Interviewer: The target is the ADP-ribose glycohydrolase OARD1: MSGLTYREINGDLFKCQRDYSMCHCVAADLRMGRGIAVKFRNKFGQLLNLQRQNVQPGGVAVLQDQQRFIYYLITKKSSWGKPTYELLQSSLIAMRKHMISHQVPKLAMPRIGCGLDGLNWPKVKEIICQVFQADSVELVVYNYVAMK

The starting design is a 79-residue minibinder: QPLSEAELREIWAAAIDPEQVLFIKQMIRELGAQRVLRIFRKNREAAERNDTNPLSEEDKRALEEVLENYEREEAAAQQ

Predicted starting complex, target first:
């Protein structure tokens, strides 16, 4: 009974195996107008469902995609606001609770909170590993390799 | 006025997915690379201070206009 299995790979997050649930960060306003959130909005839709969940910063909104879940970590209030490490951790804890309740064994994600949002990946990774360290789950982080 | 190679790398280090590459190109085209660099530096400094609202209202309005233009171009391309 081991704890967390964690790995990073270079690849397209949206081609992950269908037995992986997915997550990404968004603002409470659900604009999803830039970055990887655009792909989540276009692929999974259901904006009205997400809006009705009325999730505040520090929580998680959830869509079911057949036998997996798509987690929308609400880490900031508005699209041009900025997350904090505390809000990210709170959202991750909320997601973990849902994953335990639904026996979700596998999760794929990007480098959440980073890029335009400005959080430091090593610190975000530390928070992720701390939140999930005792759980029998597999987490895979998909890295985009920027072109020259 | 042009950015150094190191400053350009600083901007492009923020591109953690393909969609951000396109959005950063739009920002540079509409706002100029110097302003984009200052915005990115403000965002990184905000993370260090837990500042959830580091950008000026002027910068937010400018970024919102960039985003609106980007969304129009995306919608046109998807039709």

Where do they meet?

Designer: Mostly along the target's loops. Binder helices 1 to 3 gather around the target's Gly115 and Leu116, with helix 2 also reaching its Gly35 and Tyr144. Helix 4 lies against the target's Trp80 and Arg31. Nothing here is measured; all structures and binding outcomes are computed predictions.

Interviewer: Call the best design so far the parent. Would swapping it for Asp17→Asn + Glu19→Ala + Gln20→Phe + Asp51→Lys improve binding?

Designer: No, a large setback is predicted. In the parent, binder residues 17, 19 and 20 surround target Gly35, and Asp17 hydrogen-bonds to the backbone of target Ile36, while Asp51 only grazes target Lys82. The variant has no reliable bound structure, so the blame can't be divided.

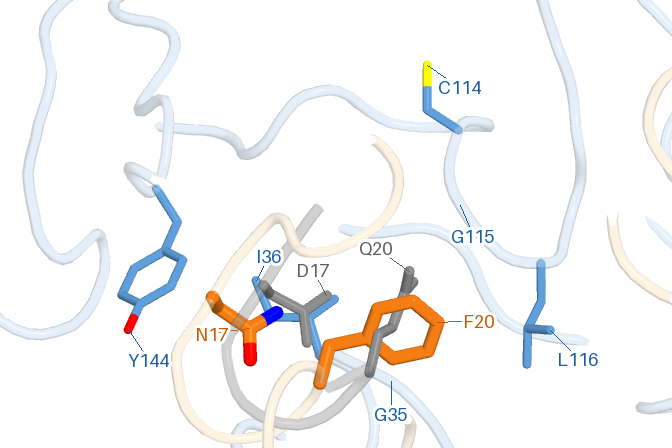
Asp17→Asn and Gln20→Phe near target Gly35, Ile36 and Leu116, with old side chains gray, new ones orange and target residues blue. Here and below, any dashes link polar atoms that lie close in one sampled model; a bond that most other predictions lack is treated as absent in the text.

Interviewer: Up, down or flat: binding after Asn43→Leu?

Designer: Down, by prediction. Binder Asn43, on helix 3, rests against target Lys82 and hydrogen-bonds to the backbone of target Leu116. Leucine's side chain can't make that bond, which may explain the drop, though the variant's placement is uncertain.

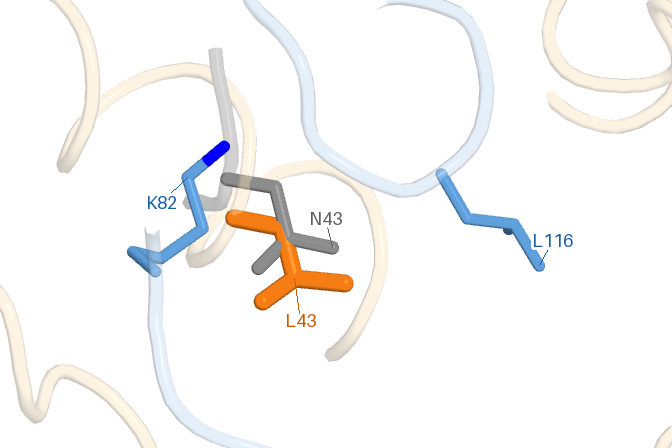
Asn43→Leu beside target Lys82 and Leu116.

Interviewer: Does Pro18→Glu + Lys42→Arg + Asn50→Gly + Leu67→Tyr compromise binding?

Designer: Yes, it is expected to. The parent's Pro18 meets target Tyr144, its Asn50 meets target Thr84, and its Leu67 nestles among target Arg31, Gly33 and Trp80. Its Lys42 has no lasting contact. No dependable complex emerges to show which change matters.

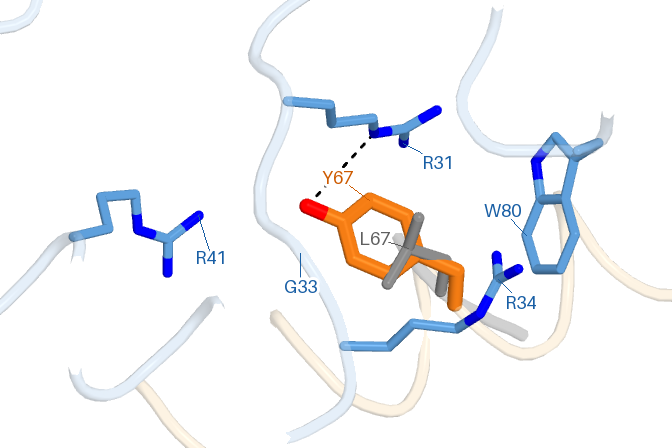
Leu67→Tyr with target Arg31, Gly33, Arg34 and Trp80.

Interviewer: Is Asn50→Tyr + Glu64→Phe bad news?

Designer: Yes, very bad news for predicted binding. Binder Glu64 forms a salt bridge with target Arg31 and a hydrogen bond with target Trp80, and phenylalanine can supply neither. Tyrosine also adds bulk beside target Thr84. Either could hurt, but the new contacts are unresolved.

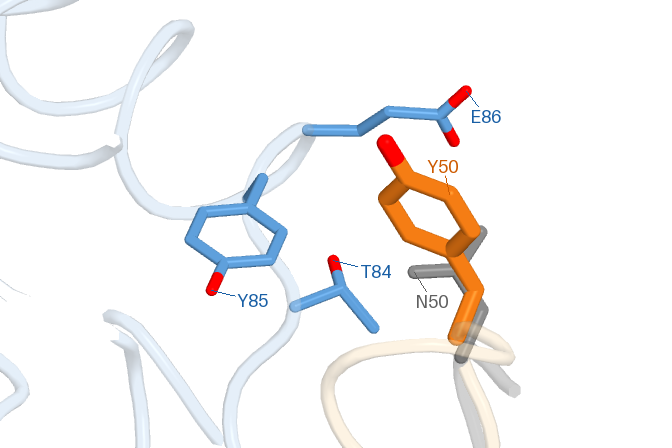
Asn50→Tyr near target Thr84, Tyr85 and Glu86.

Interviewer: Should I prioritize Gln20→Tyr + Lys60→Gln + Leu63→Ser + Leu67→Phe?

Designer: No, modelled binding falls sharply. Binder residues 60, 63 and 67 all lean on target Trp80, and Gln20 lies against target Gly35 and Leu116. Disturbing both patches may be too much, although the variant can't be placed well enough to tell.

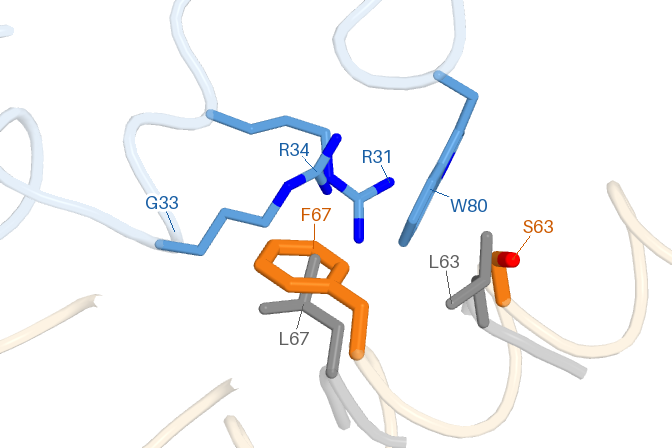
Leu67→Phe and Leu63→Ser around target Arg31, Arg34 and Trp80.

Interviewer: Classify Phe40→Tyr + Lys60→Leu: affinity-enhancing, affinity-reducing or neutral?

Designer: Affinity-enhancing in the prediction, so it becomes the parent. Binder Phe40 sits against target Leu116, whereas Tyr40 only brushes target Gly115. Leu60 keeps lysine's contact with target Trp80. An uncharged, greasy side chain plausibly suits that indole ring better, but neither mutation is tested alone.

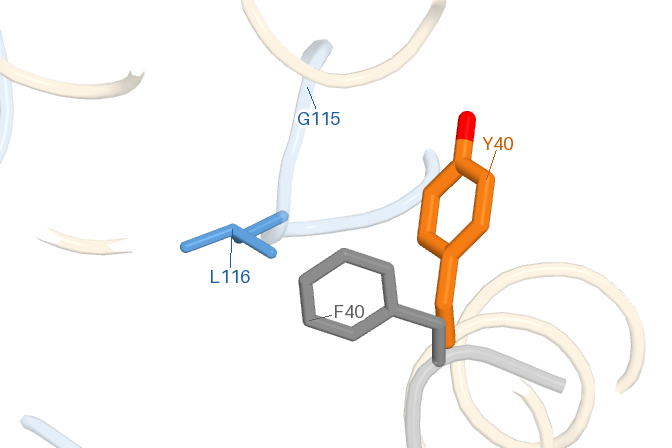
Phe40→Tyr beside target Gly115 and Leu116.

Interviewer: Would replacing this parent with its Glu64→Tyr + Leu67→Tyr variant be an improvement?

Designer: No, a major predicted setback, with no trustworthy bound arrangement. The binder gives up an acid that pairs with target Arg31 and takes on two large rings where it meets target Trp80. Lost charge and crowding are both possible causes.

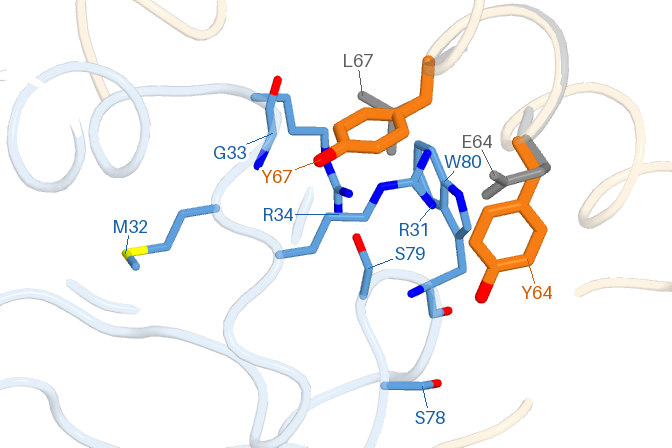
Leu67→Tyr and Glu64→Tyr laid onto the parent's pose, near target Arg31, Gly33 and Trp80.

Interviewer: Does binding go up, down or stay flat after Glu19→Asp + Leu67→Tyr?

Designer: Far down, as computed. The parent's Glu19 touches target Gly35 and forms a salt bridge with target Lys39. Aspartate keeps the charge but shortens the reach, and tyrosine may fit poorly beside target Gly33. Both ideas are inferences, since the variant's position is unclear.

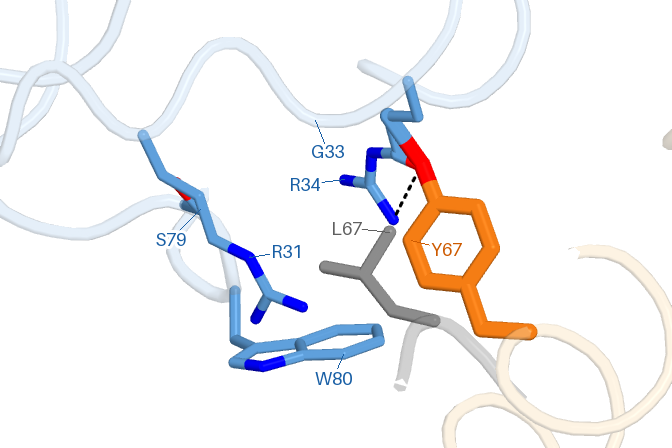
Leu67→Tyr among target Arg31, Gly33, Ser79 and Trp80.

Interviewer: Does Glu68→Trp compromise binding?

Designer: Yes, predicted binding weakens. Binder Glu68 only skims target Arg31, and tryptophan finds no stable partner. The contacts explain little, though losing negative charge near an arginine could matter.

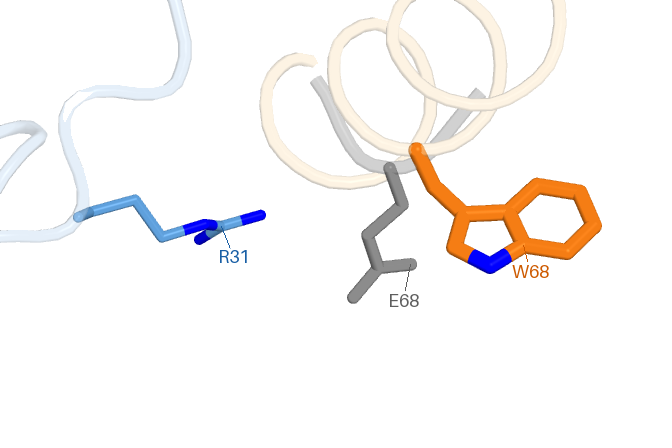
Glu68→Trp near target Arg31.

Interviewer: Is Gln20→Ala + Leu67→Phe bad news?

Designer: Yes, the expected loss is large. In this parent, Gln20 hydrogen-bonds to the backbone of target Leu116. Alanine removes that group and most of the side chain, while phenylalanine brings a rigid ring to the patch by target Trp80. Where the variant would sit is uncertain.

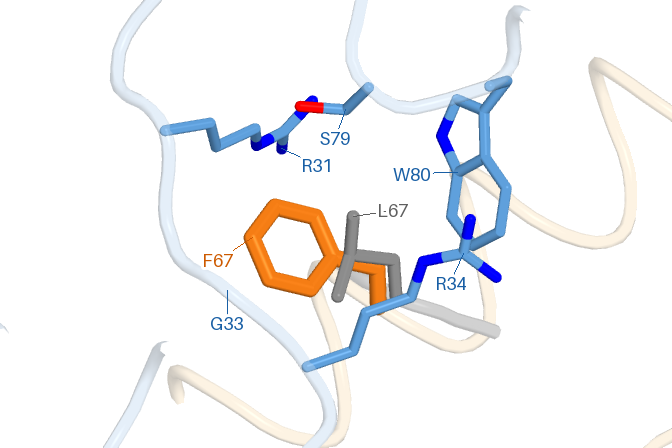
Leu67→Phe with target Arg31, Gly33 and Trp80.

Interviewer: Should Gln20→Met be a priority?

Designer: Yes, predicted binding rises, and it is carried forward. Methionine gives up the hydrogen bond and settles against target Gly35 and Leu116. Binder Asp17, Tyr40 and Arg44 also gain contacts with target Gly35, Leu116 and Gly118, respectively. Glycines leave backbone exposed, and a flexible nonpolar chain seems to cover that surface and the neighboring leucine well enough to outweigh the lost bond.

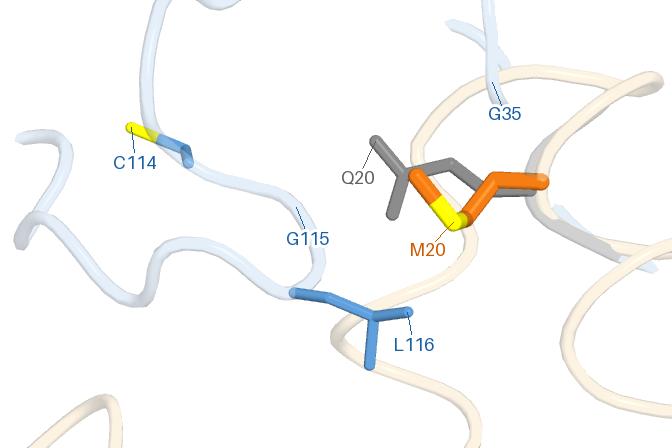
Gln20→Met beside target Gly35, Gly115 and Leu116.

Interviewer: How would you classify Trp12→Tyr + Arg35→Glu + Tyr40→Phe + Asn50→Gly?

Designer: Strongly affinity-reducing, as modelled. Binder positions 12 and 35 have no persistent target contact before or after. Phe40 still meets target Leu116, and Gly50 scarcely reaches target Thr84. Elsewhere, binder Ala14 loses target Leu116, and binder Ile16 loses target Cys114 and Gly115. That suggests an indirect shift around the end of helix 1, with no single culprit identified.

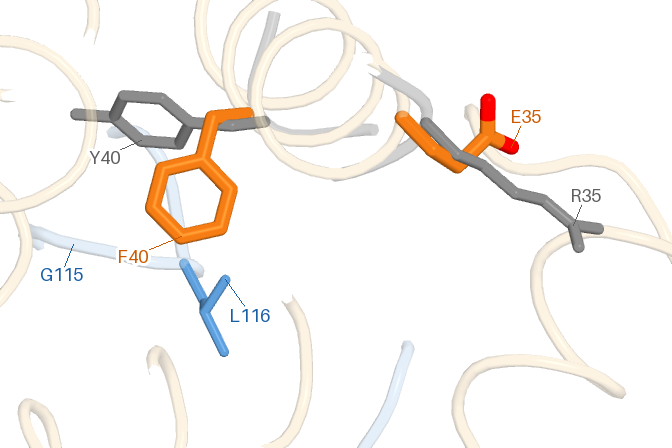
Tyr40→Phe and Arg35→Glu, shown with target Gly115 and Leu116.

Interviewer: Would trading the parent for Val21→Ala + Tyr40→Ile + Asn50→Gly + Leu67→Glu help?

Designer: Yes, it is a predicted improvement and the new parent. Binder Glu67 keeps leucine's contacts with target Gly33 and Trp80 and forms salt bridges with target Arg31 and Arg34. Ala21 still meets target Tyr144, Ile40 still meets target Leu116, and Gly50 all but leaves target Thr84. Binder Glu19 gains target Ile36, while binder Ala14, Asp17 and Ile24 lose some packing. Charge pairing is an attractive explanation, but the four mutations share the result.

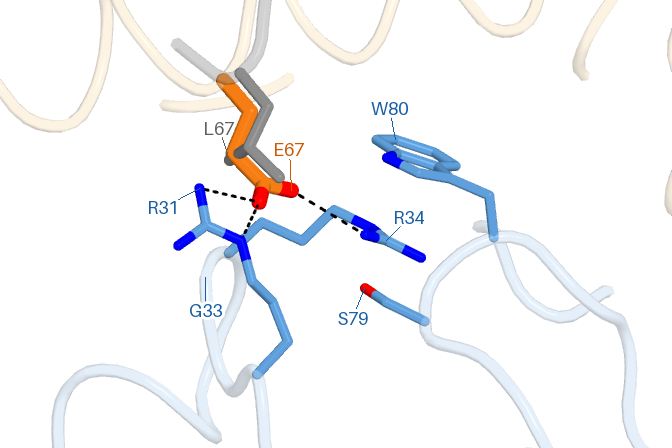
Leu67→Glu among target Arg31, Gly33, Arg34 and Trp80.

Interviewer: Up, down or flat for Asn43→Leu on this parent?

Designer: Steeply down, in the prediction. Leucine touches target Leu116 but loses asparagine's hydrogen bond to its backbone and the contact with target Lys82. Binder Glu19, Ala21 and Met27 also lose contacts, although binder Glu71 gains a salt bridge with target Arg41. This mutation alone lowers computed binding in two backgrounds, suggesting that the amide anchors helix 3.

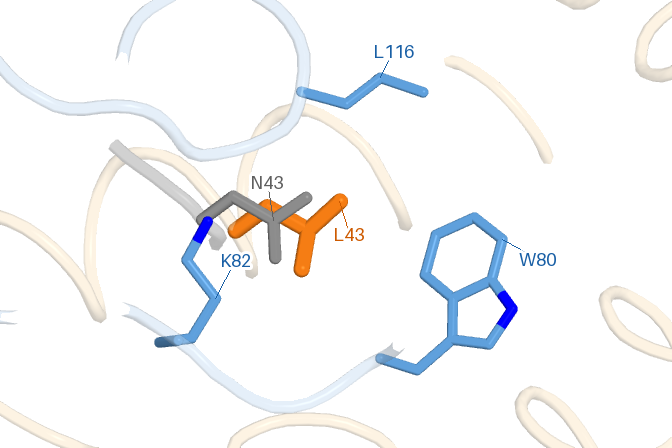
Asn43→Leu with target Trp80, Lys82 and Leu116.

Interviewer: Is binding compromised by Glu48→His + Asn53→Asp + Pro54→Ile + Leu60→Met?

Designer: Yes, severely, by prediction. Binder position 48 loses its salt bridge with target Lys123, position 53 its faint touch on target Gly81, and position 54 its packing against target Lys82. Met60 hardly reaches target Trp80. A new hydrogen bond from binder Glu67 to that tryptophan apparently can't compensate.

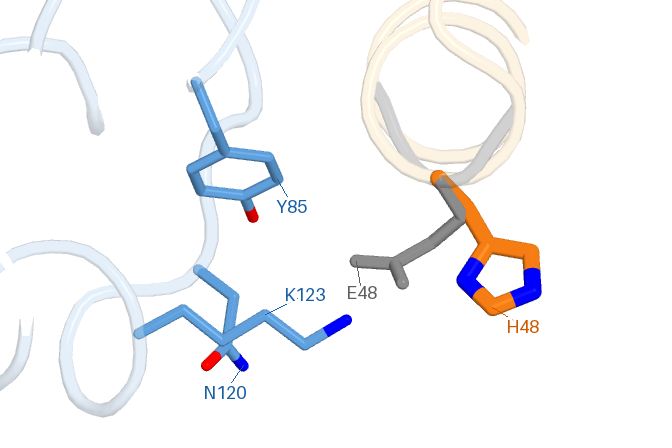
Glu48→His near target Tyr85, Asn120 and Lys123.

Interviewer: Is Ala47→Tyr + Glu67→Trp bad news?

Designer: Yes, computed binding is much weaker. Binder Tyr47 keeps alanine's contacts with target Gly118 and Leu119, reaches target Lys82, and hydrogen-bonds to the backbone of target Pro83 and Asp117. Trp67 spreads over the target's Arg31, Arg34, Ser79 and Trp80 and hydrogen-bonds to its Gly33 backbone. But the salt bridges from binder positions 67 and 48 disappear, even as binder Glu64 gains one with target Arg31. The added contact seems a poor trade for those charge pairs.

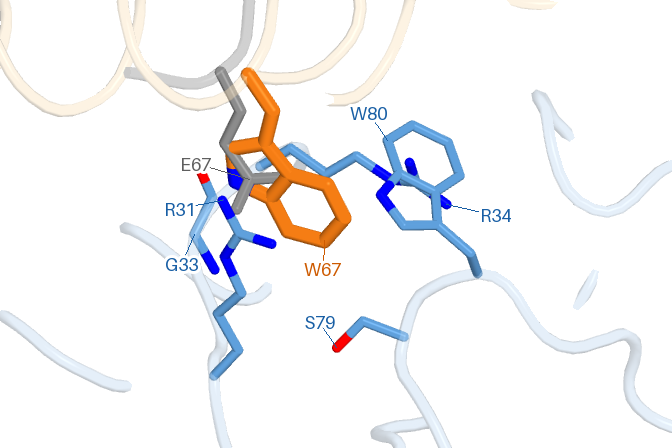
Glu67→Trp among target Arg31, Gly33, Arg34 and Trp80.

Interviewer: Which design comes out best overall?

Designer: The one carrying Gln20→Met + Val21→Ala + Phe40→Ile + Asn50→Gly + Lys60→Leu + Leu67→Glu. It is predicted to bind far better than the start, and its interface is modelled with confidence.

Its sequence is: QPLSEAELREIWAAAIDPEMALFIKQMIRELGAQRVLRIIRKNREAAERGDTNPLSEEDLRALEEVEENYEREEAAAQQ

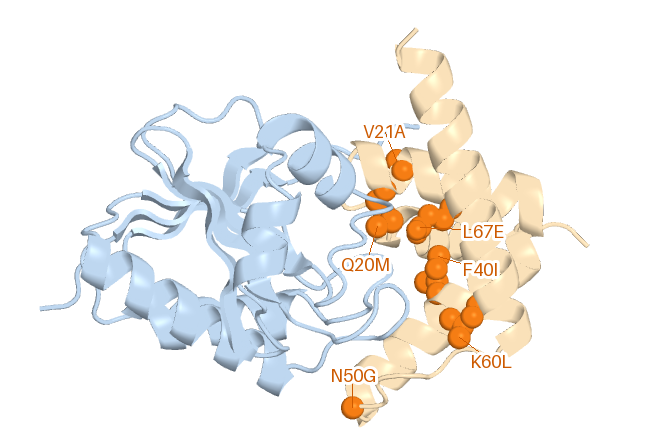
The whole final complex, with the target pale blue, the binder pale orange and side chains that differ from the start as orange spheres.

Interviewer: What does this target want from a binder?

Designer: The predictions favor nonpolar cover for target Leu116 and Trp80, with polar anchors alongside. Around target Leu116, that means a flexible methionine at binder position 20, a hydrophobic residue such as isoleucine at 40, and asparagine at 43 to bond with the backbone. Binder Met20 and Asn43 have the cleanest support, from single mutations.

Against target Trp80, they favor leucines at binder positions 60 and 63. For target Arg31 and Arg34, they favor an acidic helix 4, with Glu67 and Glu71 making salt bridges and Glu64 and Glu68 retained. The best design also keeps binder Ile16, Asp17 and Glu19 against the target's glycine-bearing loops, and binder Glu48 paired with target Lys123.

Avoid leucine at binder position 43 and trading helix 4's acids for aromatics. Every variant with an aromatic at 67 also has weaker predicted binding, though that change always comes with others.